# Variants of a minibinder against an Enterococcus LXG toxin

The target was an Enterococcus LXG polymorphic toxin of the type VII secretion system, or one domain of it.

Target sequence: MGLNFYIGEVQAQANQASRMNNQASQAIASLQTSIQSFLSAPLSSKAYDSAKSYFMVAYTPLCQSAIMTGEALESANKHLLSDYQSMVCGIDTIEDEILEQIARFEEVKRDVEQQMSTAKTMRPDLERRYINACETIEKRQEKLRKFHEYNAHSITIFSDYEACEAEFSAGLNQVANCKAWNPATGTFDMTRLNMSWAKPINERWQ

Starting minibinder: PSKANQYLVAAIEKVELAKEKVEETFRLNGKDFEKTAEAWIELDKYSMQALQLFFKVTSQIVEDLKNGNN

Predicted structure:
Amino acid sequence: MGLNFYIGEVQAQANQASRMNNQASQAIASLQTSIQSFLSAPLSSKAYDSAKSYFMVAYTPLCQSAIMTGEALESANKHLLSDYQSMVCGIDTIEDEILEQIARFEEVKRDVEQQMSTAKTMRPDLERRYINACETIEKRQEKLRKFHEYNAHSITIFSDYEACEAEFSAGLNQVANCKAWNPATGTFDMTRLNMSWAKPINERWQ
Amino acid sequence: PSKANQYLVAAIEKVELAKEKVEETFRLNGKDFEKTAEAWIELDKYSMQALQLFFKVTSQIVEDLKNGNN
């Protein structure tokens, strides 16, 4: 089964992905705002200060990482079609159809060559068919080369997203498993939290 | 494709629900904050839930995009 690119299907999938990613990202932006409101509340006590410190330290970089993951997804999503259109063409590509067309016109070339080898008079109709077959093969080979270049490039389209996702996943796992709430003291215990995961997130955010 | 899309829509709705629960918990405790420990535990729970669901939503979107381009 060869490689295919159906512009209409890719565009439809990209539109749906963008709509869903935007909706999910807006919910996280609202969460970030809600947490900031909590951090800004004019309440102060040993218990409140511990909760504010925990939420600031843990959830600020988590929300930033989630936002950046959504942004990297949207950027990759835009490049799926735009990079194809700039590197290949503005119409669909079906690899097996291109290969079949090349093979068919290679057969036309062979048939014309045989007829020309036995012809006793000048045959401009055979010369025209030969030239047209050669030009068709060349155009199909050029499109196939461009499509293969796009497919090699496309491996990297999601690279920034994958880096953001890995950083986000690491932070989620650390915070989810840290059990910062200490019922014996009624406070959040920051000593249970390893924050080394936040460094690359903070660097990317700036 | 239709069933996978339905799961993704449902997951987005759960992200929004978890975010709404964060907002509700803060609103209920903003004026008469008498049960501080339970409020903070709920804020932590729903904030983490929203972020974990967001991770699942974005991962699923990318998986669908990659499979749709094969």

The site was a long, mostly helical surface. Target residues F38, Y48, W181 and F188 lay at one end, I28, L31, Y59 and F168 in the middle, and L73, F158 and Y161 at the other end. The binder's second helix ran the length of this hydrophobic strip, while its first followed the target from Q16 to F38. All structures and binding outcomes described here were computed rather than measured.

## 1. A50Y

Introduced into the starting design, A50Y produced no net change in predicted binding. On the second helix, A50 had only grazed target I28 and L31. Tyrosine packed against target A27 and I28 and hydrogen-bonded to the backbone of A24, but these contacts brought no advantage, and the start remained the current lead.

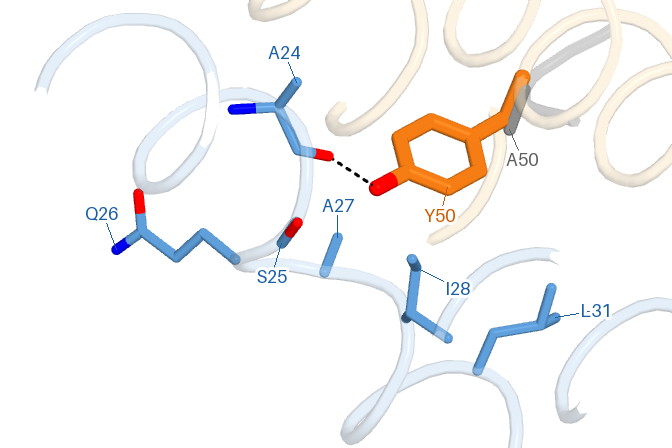
A50Y near target A24, A27, I28 and L31, with the old side chain gray, the new one orange and target residues blue. The close-ups each come from a single predicted structure, whose polar contacts are dashed; some don't hold up in repeat predictions, and the text doesn't count them.

## 2. G68N

G68N was judged neutral for predicted binding. Asparagine, in the binder's C-terminal tail, rested against target Q13, which glycine had scarcely reached. A contact from a probably flexible tail may have been worth little, and the change was not kept.

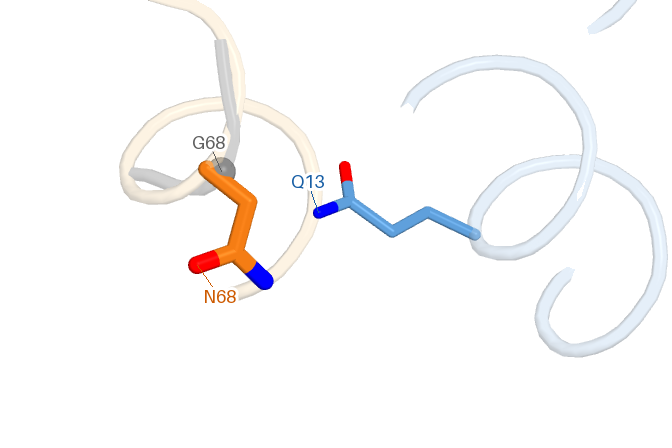
G68N beside target Q13.

## 3. Q52R

Relative to the current lead, Q52R did not appreciably alter the modelled association. Glutamine on the second helix only skirted target L172 and A176, and arginine stayed similarly peripheral while also brushing N173. The new charge formed no salt bridge with the target, and Q52 was retained.

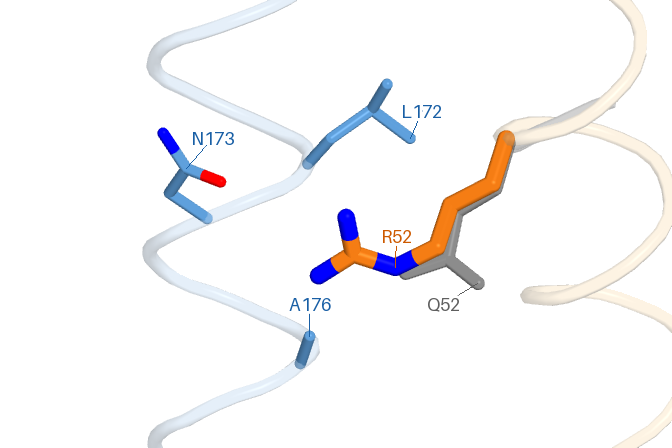
Q52R near target L172, N173 and A176.

## 4. F54N

With F54N, predicted binding stayed level. Midway along the second helix, F54 had contacted target A24, S25, I28, A66 and F168. Asparagine kept the I28 contact and hydrogen-bonded to the target's A24 backbone. The ring seemed less important than its packing suggested, although it stayed in the current lead.

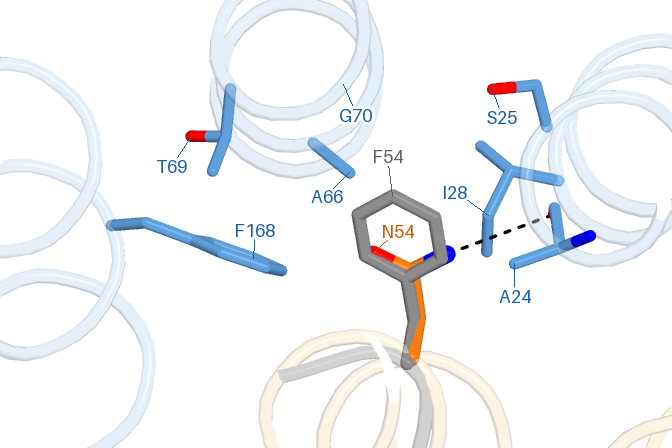
F54N among target A24, I28, A66 and F168.

## 5. L8Y/I12F/F33Y

The L8Y/I12F/F33Y mutant did essentially nothing to predicted binding. On the first helix, Y8 lay against target M20 as leucine had, and position 12 shifted from target M20 and Q23 to Q23 and A24. On the second, Y33 hydrogen-bonded to the backbone of target S44, whereas F33 had no persistent partner. The individual effects were not separated, and none of the changes was kept.

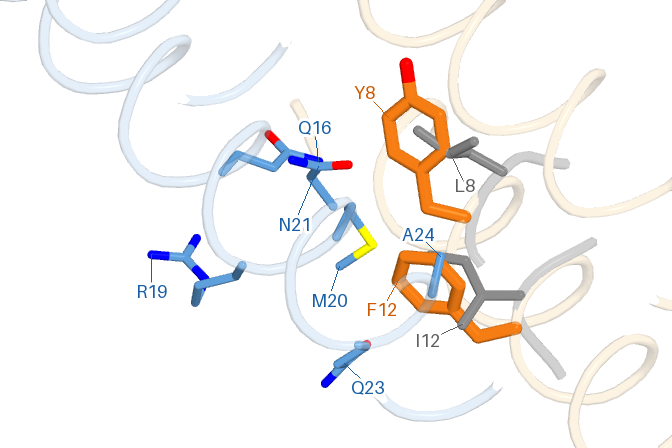
L8Y and I12F near target M20, Q23 and A24.

## 6. L65S

Placed in the current lead, L65S produced no net change in computed binding. Near the end of the second helix, leucine had packed against target A17, N77, L80 and F158. Serine made only glancing contacts, and binder K66 also lost its contact with target F158. The contacts did not explain this tolerance, and L65 was retained.

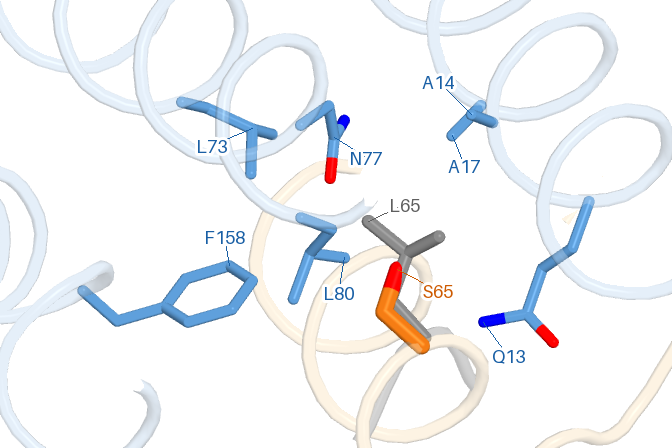
L65S near target A17, N77, L80 and F158.

## 7. F33E

F33E proved favorable for predicted binding, and this mutant became the current lead. Neither side chain, early in the second helix, held a persistent target contact in this comparison. Elsewhere, binder N5 gained a hydrogen bond to target Q23, while binder V22 and F26 reached target Y48 and S44, respectively. Glutamate may have suited an exposed position near the positively charged target K46 better than phenylalanine or tyrosine did.

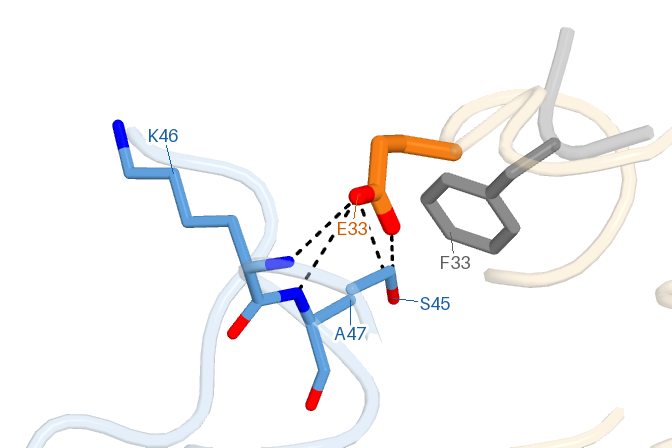
F33E near target S45, K46 and A47, with the old binder laid onto the new pose.

## 8. N5E/W40I/F55Y

Relative to the current lead, N5E/W40I/F55Y strengthened the predicted association, and all three changes were carried forward. On the first helix, E5 packed against target M20, giving up asparagine's hydrogen bonds to that residue's backbone and to target Q23. On the second, the smaller I40 kept tryptophan's contacts with target F38, Y48, A51 and F188, exchanging W181 for A47.

Y55 preserved the packing against target E165, F168, S169 and L172 and added a hydrogen bond to E165, while binder S59 lost its own bond to that residue. A compact side chain among aromatic rings, or a hydroxyl beside a carboxylate, could have helped, but no single change could be credited.

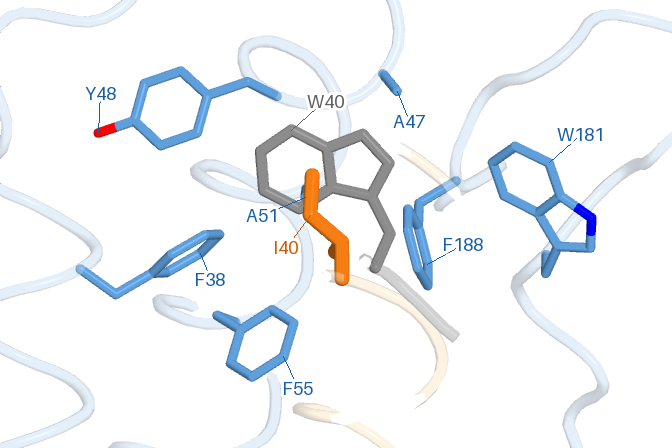
W40I among target F38, A47, Y48, W181 and F188.

## 9. V62W

With V62W, expected binding held steady. Late in the second helix, valine had touched target L73, F158 and Y161, and tryptophan traded L73 for E162. Binder K66 meanwhile lost its salt bridge to target E162, possibly offsetting any benefit from the larger ring. V62 was retained.

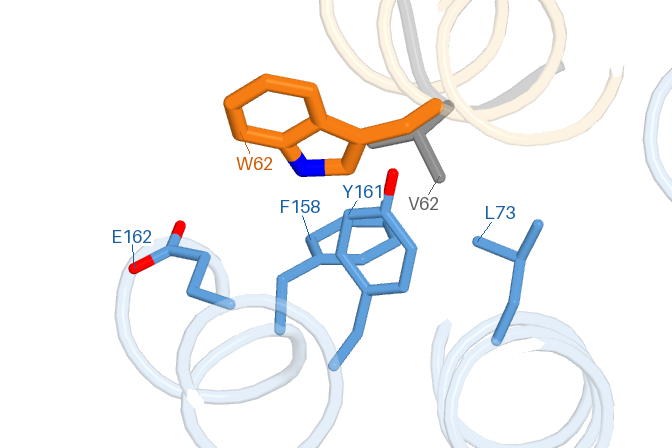
V62W near target L73, F158, Y161 and E162.

## 10. V15R

The effect of V15R was to improve predicted binding, and the mutant became the current lead. Valine on the first helix had reached only target L31. Arginine extended across target A27, S30 and L31 and hydrogen-bonded to S30. Nearby packing shifted, as binder A4 and L8 gained target M20 and binder I12 lost target A27 and L31. A long side chain probably covered this helix better while leaving its charged tip accessible to water.

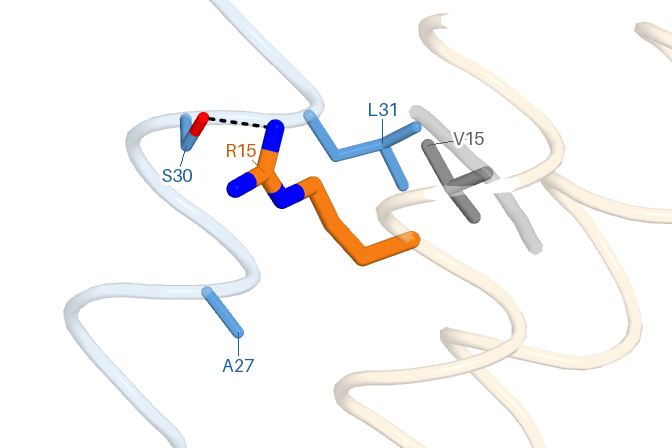
V15R against target A27, S30 and L31, with the old binder laid onto the new pose.

## 11. I41W

Introduced into the current lead, I41W left modelled binding about the same and was not kept. Both side chains, on the second helix, lay against target W181. The larger ring found no additional partner, although neighboring contacts shifted.

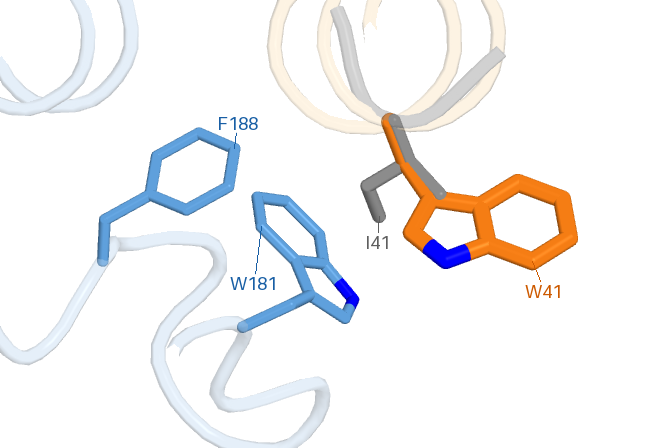
I41W near target W181 and F188.

## 12. L43F

L43F was rated neutral for predicted binding. Phenylalanine on the second helix kept leucine's contacts with target F38 and F55 and added S34 and I35. Binder V22 lost target S34, however, and binder E33 lost a contact it had by then formed with target K46. Packing appeared merely redistributed, and L43 stayed.

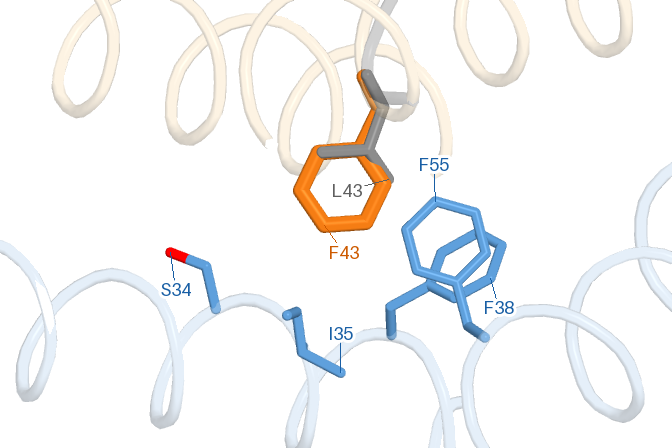
L43F among target S34, I35, F38 and F55.

## 13. F54S

Compared with the current lead, F54S did not noticeably alter the computed association and was set aside. Serine touched only target I28, giving up A24, A66 and F168. As with asparagine, this suggested that the second helix did not need a large hydrophobic residue here.

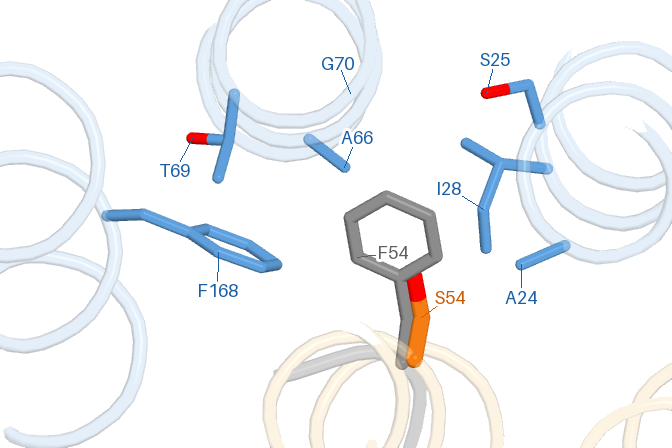
F54S among target A24, I28, A66 and F168.

## 14. I41N

With I41N, predicted binding stayed about where it was. Asparagine preserved the contact with target W181, while at a distance binder Y55 took over from S59 in hydrogen-bonding to target E165. Position 41 thus accepted aliphatic, aromatic and polar side chains, and isoleucine was retained.

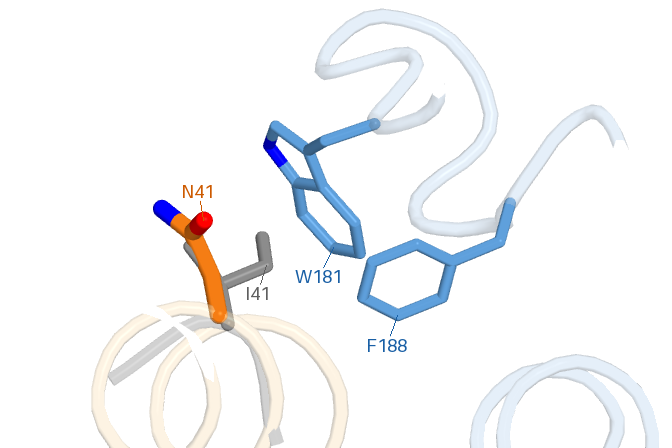
I41N near target W181 and F188.

## 15. R15K

The R15K mutant had essentially no effect on predicted binding, and arginine was kept. Lysine still spanned target A27, S30 and L31 but lacked the hydrogen bond to S30. The advantage over valine therefore probably came from length or positive charge rather than that bond.

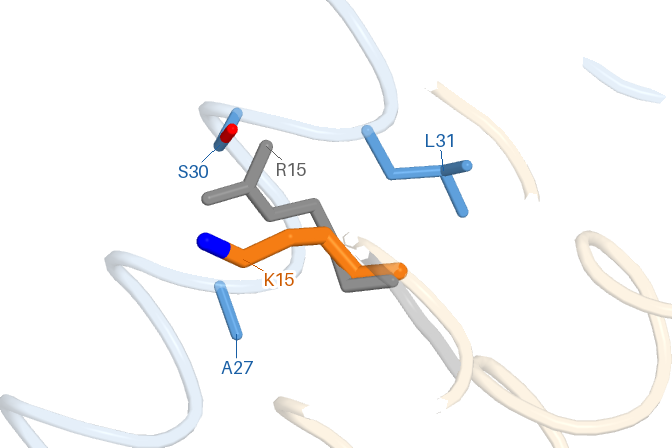
R15K against target A27, S30 and L31.

## The best design and what the predictions favored

The best design carried N5E/V15R/F33E/W40I/F55Y and was predicted to bind far better than the start, with a confidently modelled interface.

Final sequence: PSKAEQYLVAAIEKRELAKEKVEETFRLNGKDEEKTAEAIIELDKYSMQALQLFYKVTSQIVEDLKNGNN

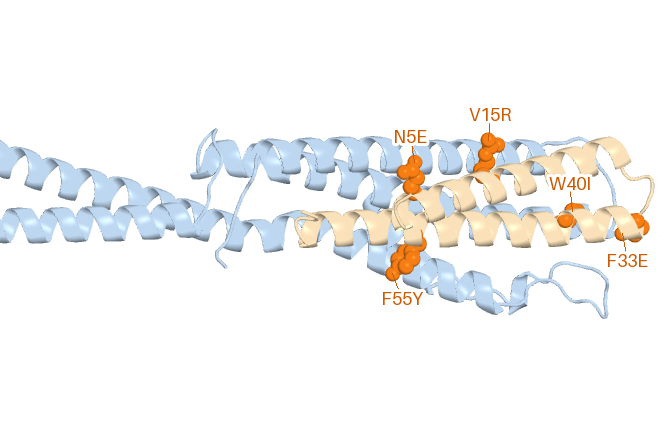
The final complex, with the target pale blue, the binder pale orange and side chains that differ from the start as orange spheres.

The predictions favored a binder that laid a hydrophobic face along the target, formed by I40, L43, M48, L51, Y55, I61 and V62 and flanked by L8, V22 and F26. Binder D44 hydrogen-bonded to target Y54 and Y59, and binder S59 and K66 paired with target E165 and E162. Many of these positions were never varied, so their importance was inferred from contacts alone.

The clearest preferences were for a long, positively charged side chain at binder position 15 and glutamate at 33, which in the final model hydrogen-bonded to the backbone of target K46 and A47. Binder E5, I40 and Y55 were favored as a set. No mutant clearly weakened predicted binding, but added bulk at binder positions 41, 43, 50 and 62 gained nothing, and 54 and 65 tolerated small polar residues. The predictions thus argued against valine at 15, an aromatic ring at 33, and enlarging side chains simply to add contacts.